A proline set within a helix marks the surface of Sar profilin considered here, with strands and loops running alongside. Profilins are small actin-binding proteins.

The target sequence: MEGEGLNAKALNDALMKEDEWAKAIIFDQNLNIITHKNCPASVEELRPYLTAFDSRDNTIGAGFELLGEHYDVHRFHPPLVYGRRGDADVGEGISLAKGFSKKANSNIYLLITYELPIISARAVPQQINFFNNHIGELEQAQ

The starting minibinder: MSEEEKELRKRAEQYAPLFKEHFGIGSEYVYYIMDFDSEEEMRRFIAWMEKVKEEREREERERQ

Backbone model:
């Protein structure tokens, strides 16, 4: 019988259908990793993402680190923070979304990456819809 | 801002209704997401939206 919380298998099945996302990882406010696609990040690597929405200036100044790569952050629109690495021809976008799962009674974070030619304007709406369809309620836009 | 960049932004903005409808997302997200950070991103967006528009028009003709 299925208990409370997010179903990691169902979420992984859904992540694997997102063909346009290169990496993805879903974790909660206590840094429990629920599932991932091509993103075997450590808890310590994920910890900075828990405070990514606290200060625009700090987050834009620091950028994101994932799997040994540095990404510049240049859009801060809670519940979304996103940026990229590389140049206009060879690059990889990154986007963090935050919301709440009643099933898990926890804030949940969805971090994705996507390689060109997939741009943020394409990946981020997919991320919004994935969150709302499979995870919980995305935080209200500010 | 260059004249080319201004024209690209204007052209990209014409697609806001289609973009919103295509993803079924709130207007507040459309505003945030269409804050493009390069001309190349705008060109990729415009090209993609033109393909979306053409496909919807084709589907409409087939229903008639």

The binder has 64 residues, so every higher residue number below belongs to the target. All structures, and the direction of every change in binding, come from computation and have not been checked by measurement.

## Mutant 1: position 19

F19Y alters a phenylalanine in the binder's first helix that rests on the target's Ala121 and Pro125. The mutant is predicted to bind more strongly than the starting design and is carried forward. Tyr19 keeps both contacts and hydrogen-bonds to the Ala121 backbone, so its hydroxyl probably adds an anchor without sacrificing the ring's packing.

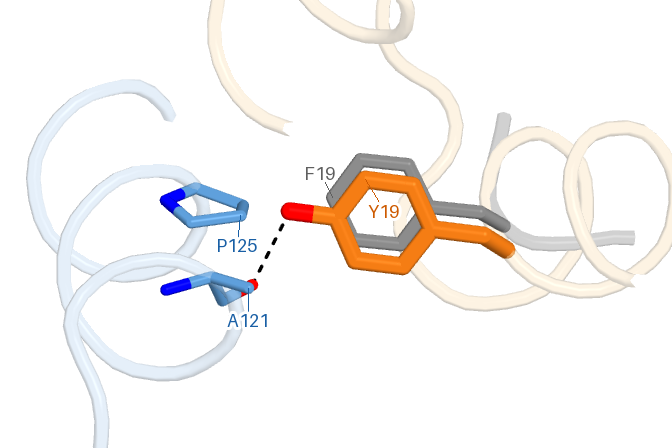
F19Y beside Ala121 and Pro125, with the old side chain gray, the new one orange and target residues blue. Each close-up shows one of several predicted models, with close polar atoms joined by dashes; only those that persist from model to model count as bonds in the text.

## Mutant 2: positions 23, 33 and 41

F23W, I33Y and E41R replace residues touching Arg122, Pro125 and Asn129 (Phe23), Ala121, Val124 and Pro125 (Ile33), and Ile119 (Glu41). This variant is expected to bind far less tightly than the best design so far. The binder shifts, Tyr33 finds no stable contact, and Arg41 approaches the similarly charged Arg84. Crowding or repulsion could be responsible.

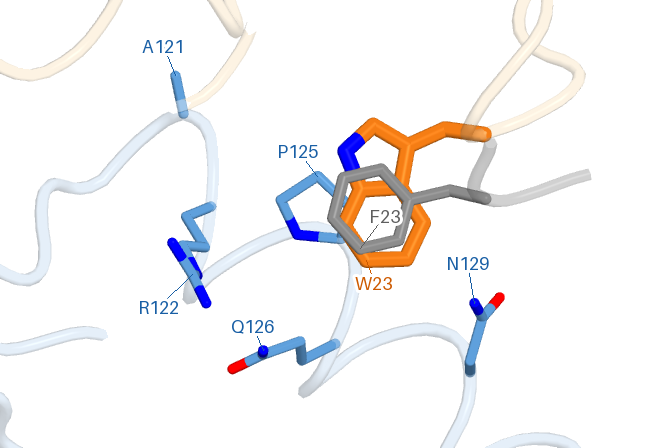
F23W near Arg122, Pro125 and Gln126.

## Mutant 3: positions 32, 33 and 35

Y32M, I33V and D35Q change Tyr32, which lies against His77, Leu80 and Tyr82; Ile33, on the target helix; and Asp35, salt-bridged to Arg75. Together they appear to leave predicted binding unchanged and are not kept. Met32 covers the same residues, Val33 retains Ala121 and Val124, and Gln35 loses the salt bridge but keeps a backbone hydrogen bond. Preserved packing may explain the tolerance.

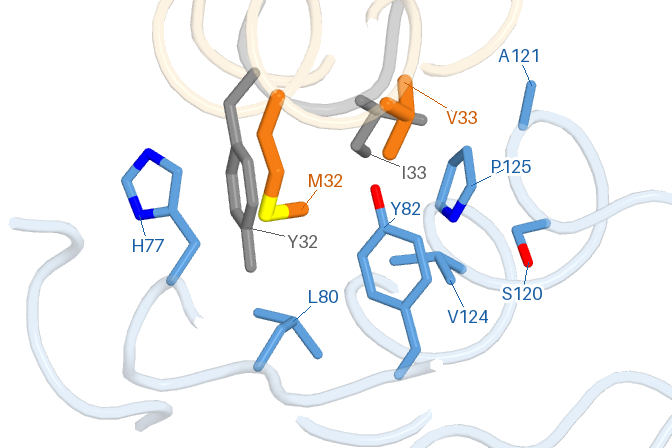
Y32M and I33V among His77, Leu80, Tyr82, Ala121 and Val124.

## Mutant 4: positions 19, 25 and 45

Y19I, I25M and F45N replace residues covering Ala121 (Tyr19, Phe45) and Pro125 (Tyr19, Ile25). In the model, this binder greatly underperforms the best design so far. It cannot be placed reliably on the target, so its contacts are unknown. Losing two aromatic rings is a plausible cause, though no swap is isolated.

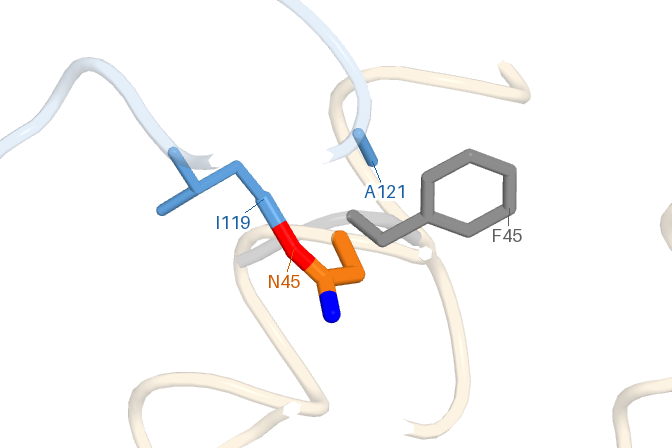
F45N near Ile119 and Ala121.

## Mutant 5: position 23

F23E replaces the ring lying on Arg122 and Pro125. The mutant is predicted to bind more weakly than the best design so far. Glu23 keeps Pro125 and the backbone hydrogen bond to Asn129 but does not pair with Arg122. A carboxylate is probably a poor cover for the nonpolar proline.

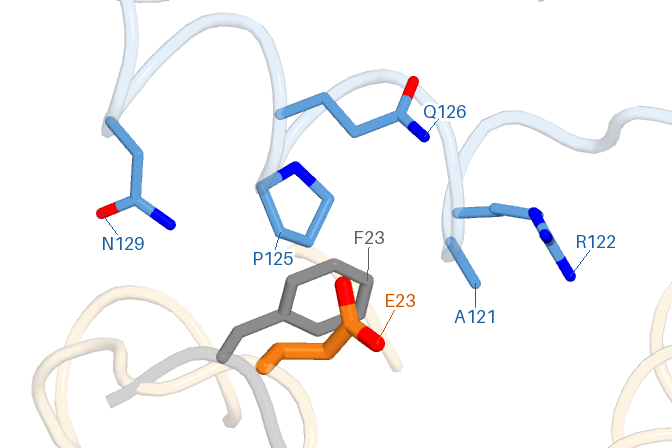
F23E near Arg122, Pro125 and Asn129.

## Mutant 6: position 48

W48T changes a third-helix tryptophan resting against Arg122. This variant is expected to bind less tightly than the best design so far. Thr48 still reaches Arg122, but presumably offers less than a ring, which can stack against arginine's flat, charged end. The Asp35 salt bridge also disappears.

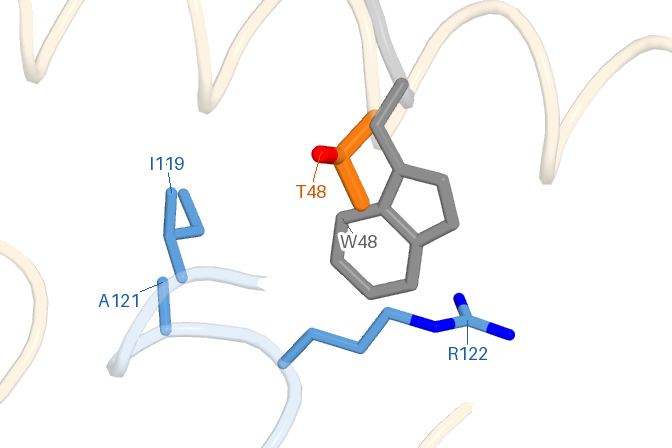
W48T beside Arg122.

## Mutant 7: positions 25, 33 and 44

I25F and I33H alter two residues touching Pro125, while R44Y replaces an arginine that contacts Leu116 and Ile119 and hydrogen-bonds to the Ala88 backbone. The swaps appear to impair predicted binding. Phe25 keeps Pro125, but His33 loses Ala121, and Tyr44 gives up its predecessor's hydrogen bond while reaching Pro117. Histidine may suit the nonpolar helix face poorly, although the three effects cannot be separated.

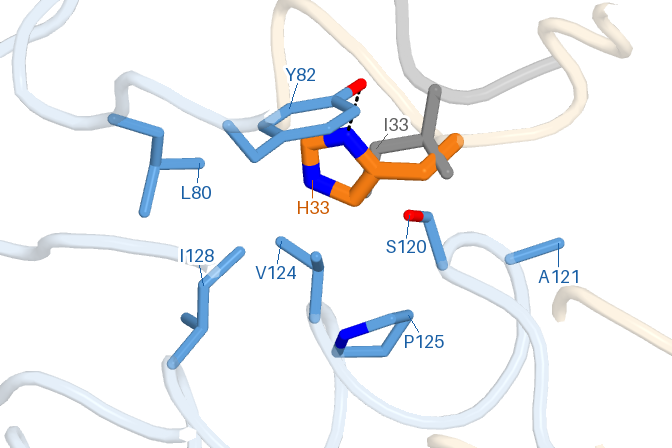
I33H near Ala121, Val124 and Pro125.

## Mutant 8: position 36

F36I changes a loop residue whose backbone hydrogen-bonds to Arg75. The binder is computed to fall far short of the best design so far. Ile36 instead meets Ile119 and Ala121, and the binder shifts, pulling Tyr29 from Leu80 and Ile128 and Tyr32 from His77. The phenylalanine may shape the loop that positions the second helix.

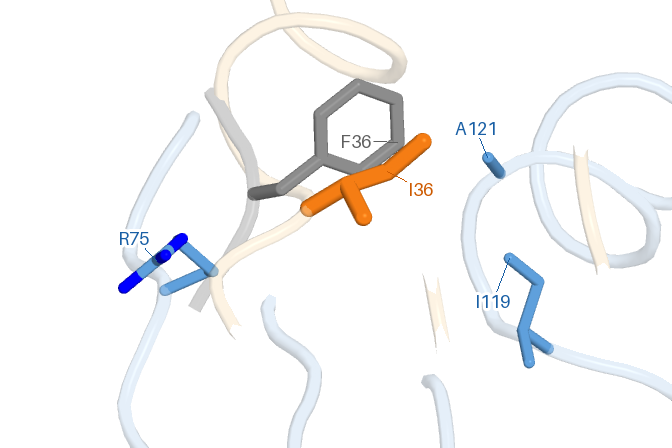
F36I among Arg75, Ile119 and Ala121.

## Mutant 9: positions 40, 44 and 48

E40R, R44L and W48Y alter the third helix, where Glu40 has no lasting contact, Arg44 touches Ala88, Leu116 and Ile119, and Trp48 meets Arg122. The mutant is predicted to bind more strongly than the best design so far, and all three swaps join F19Y. Arg40 takes over the hydrogen bond to Ala88 despite nearby Arg84, Leu44 sits on Pro117 and Ile119, and Tyr48 stays against Arg122. Leucine plausibly suits that nonpolar loop, but its share of the gain is unknown.

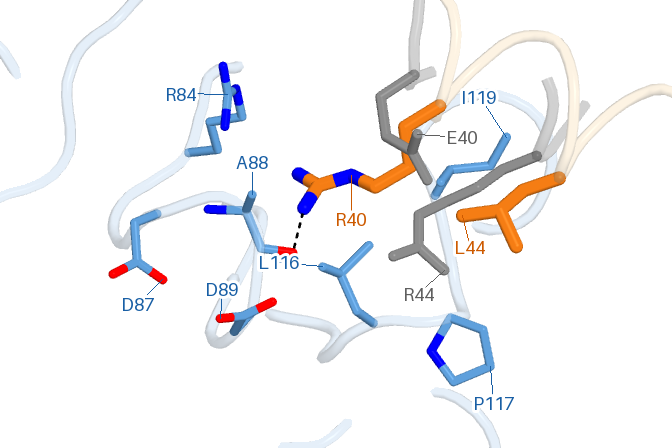
R44L and E40R near Arg84, Ala88, Pro117 and Ile119.

## Mutant 10: position 48

Y48F removes the hydroxyl from the ring beside Arg122. This variant is expected to bind about as tightly as the best design so far, which remains mutant 9. Phe48 makes the same contact, suggesting that the ring matters more than the hydroxyl.

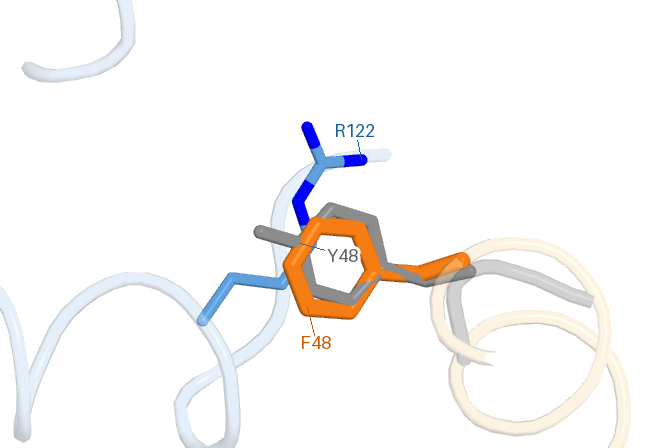
Y48F beside Arg122.

## Mutant 11: positions 23, 29 and 36

F23V, Y29M and F36A replace three rings: Phe23 on Pro125, Tyr29 on Leu80 and Ile128, and Phe36, which only brushes Arg75 and Ala121. The combination appears to weaken predicted binding. Val23 keeps its contacts, while Met29 and Ala36 only graze the target, and Tyr19 leaves Pro125. Thinner packing overall is the likely reason.

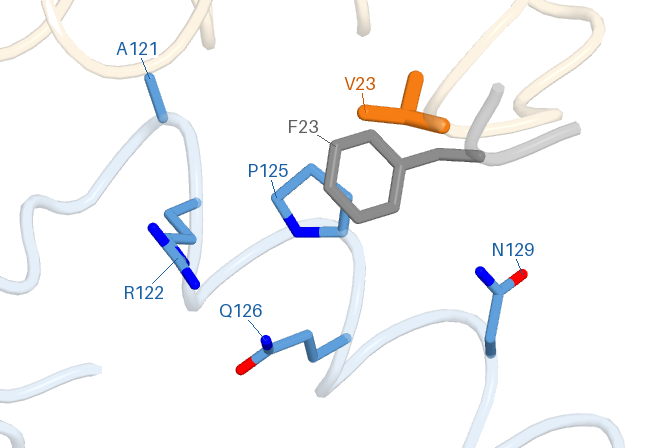
F23V near Pro125 and Asn129.

## Mutant 12: position 27

S27E alters a second-helix serine with no stable target contact. In the model, the binder performs like the best design so far and is not adopted. Glu27 also stays clear of the target, so its charge probably goes unused.

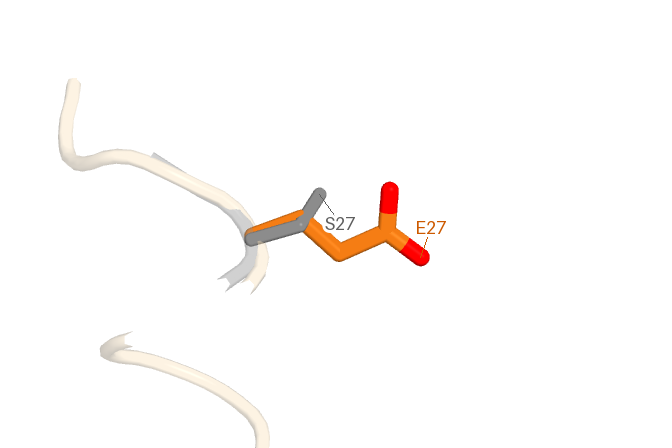
S27E, with no target residue close enough to be drawn.

## Mutant 13: position 40

R40K changes the arginine that hydrogen-bonds to Ala88 near Arg84. The mutant is predicted to bind as strongly as the best design so far and is set aside. Lys40 keeps the hydrogen bond and adds a salt bridge to Asp89, perhaps too exposed to water to contribute much.

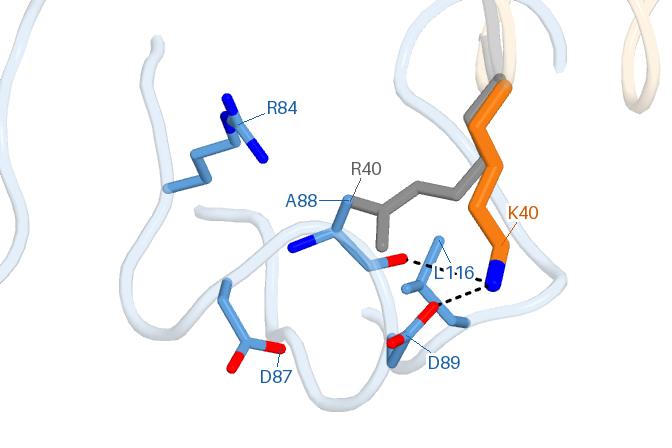
R40K near Arg84, Ala88 and Asp89.

## Mutant 14: position 48

Y48E puts an acid in place of the ring against Arg122. This variant is expected to bind less tightly than the best design so far. Glu48 forms a salt bridge with Arg122 and touches Ile119, but Tyr29 and Tyr32 leave Leu80 and the Asp35 salt bridge breaks. As with threonine, losing the ring seems costly, and charge pairing does not compensate.

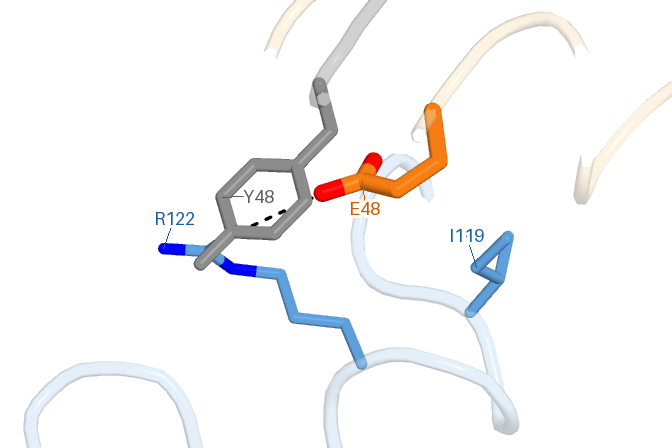
Y48E beside Ile119 and Arg122.

## Mutant 15: position 40

R40M removes the charge from the residue contacting Ala88. The swap appears to have no effect on predicted binding and is not retained. Met40 touches Leu116 instead, suggesting that the hydrogen bond to Ala88 is dispensable.

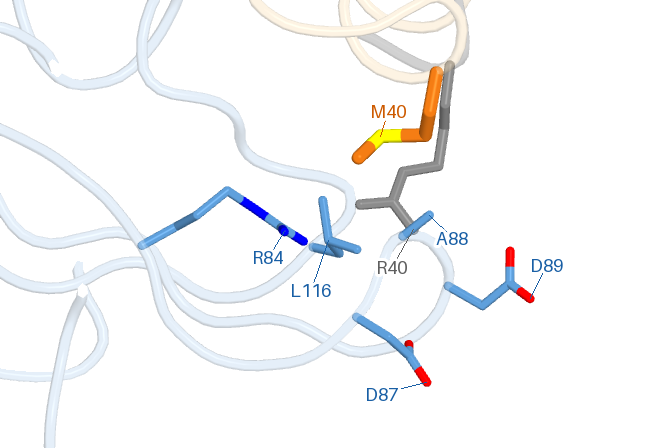
R40M near Ala88 and Leu116.

## Mutant 16: position 23

F23V, now alone, shrinks the residue that covers Pro125 and bonds through its backbone to Asn129. The binder is computed to underperform the best design so far. Val23 keeps both contacts, but Tyr19 again leaves Pro125. The phenylalanine probably supplies surface and supports its neighbor, and its loss could account for the decline in mutant 11.

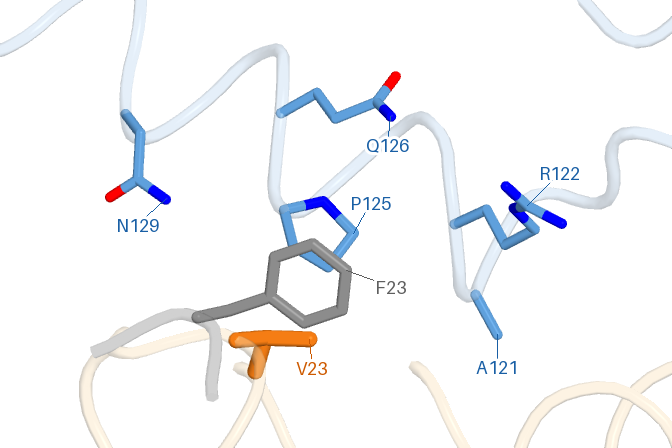
F23V beside Arg122, Pro125 and Asn129.

## Mutant 17: position 40

R40E returns the residue beside Ala88 to its original glutamate. The mutant is predicted to bind as strongly as the best design so far, and Arg40 stays. Glu40 makes no lasting contact, which implies that the gain in mutant 9 comes from R44L, W48Y or both.

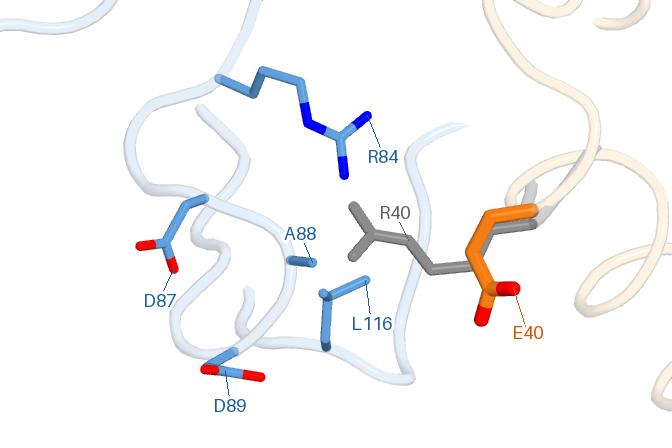
R40E near Arg84, Ala88 and Asp89.

## Mutant 18: positions 29, 32 and 35

Y29W, Y32H and D35G replace Tyr29, on Leu80 and Ile128; Tyr32, on His77, Leu80 and Tyr82; and Asp35, paired with Arg75. This variant is expected to bind less tightly than the best design so far. Trp29 adds Pro79 and Ala141, but His32 holds only His77, and Gly35 loses the salt bridge. Since mutant 3 tolerates losing that bridge, reduced packing at 32 or a looser loop seems a likelier cause.

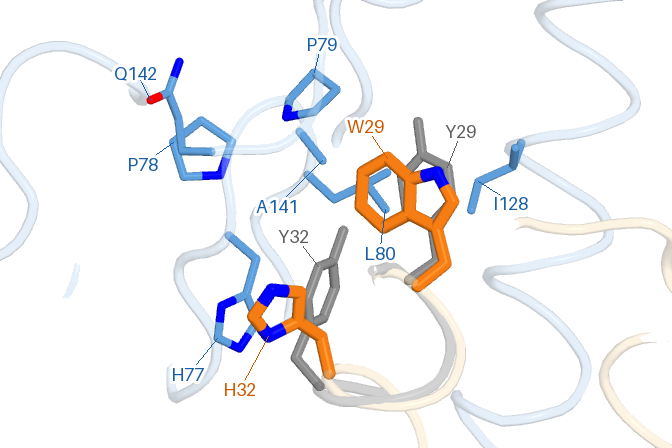
Y29W and Y32H near His77, Pro79, Leu80 and Ile128.

## Mutant 19: position 33

I33R replaces the isoleucine seated on Ala121 and Val124. The swap appears to impair predicted binding severely. Arg33 meets His77 instead, and the binder shifts, separating Ile25 from Pro125 and Tyr32 from His77 and Leu80. A long, charged side chain probably cannot fit this nonpolar spot.

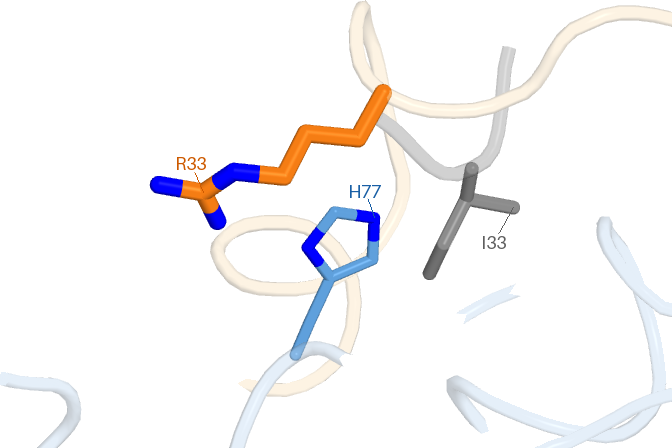
I33R near His77, with the earlier binder superimposed on the mutant's position.

## What the target favors

The best design overall is mutant 9, carrying F19Y, E40R, R44L and W48Y. It is predicted to bind far better than the starting design, with a confidently modelled interface.

Its sequence: MSEEEKELRKRAEQYAPLYKEHFGIGSEYVYYIMDFDSEREMRLFIAYMEKVKEEREREERERQ

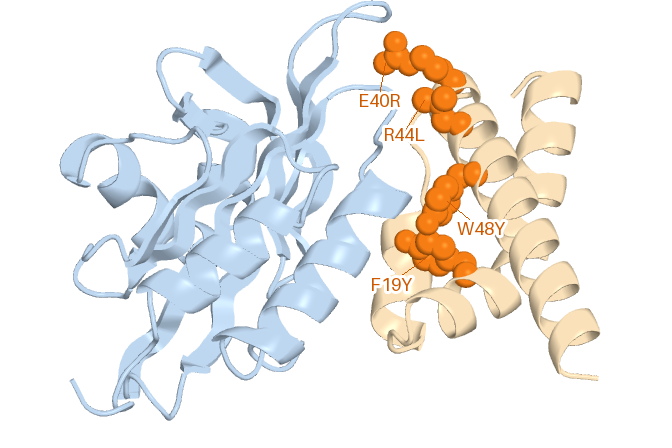
The final complex, with the target pale blue, the binder pale orange and side chains that differ from the start as orange spheres.

The predictions favor nonpolar cover over the target's Ala121, Val124 and Pro125. The binder supplies it through Tyr19, whose hydroxyl can reach the target backbone, Phe23, and a compact aliphatic residue at 33, with Ile25 and Phe45 alongside. Position 48 prefers an aromatic ring against Arg122. Less certainly, leucine at 44 suits Pro117 and Ile119, and tyrosine at 29 with tyrosine or methionine at 32 suits the area around Leu80. Phe36 is best retained despite its few contacts, whereas positions 27 and 40 tolerate every swap tried.

The models argue against trading the rings at 23 and 48 for small or acidic residues, and against bulk or charge at 33. The new salt bridges at 40 and 48 bring no predicted gain, so well-fitted packing is the better guide on this surface.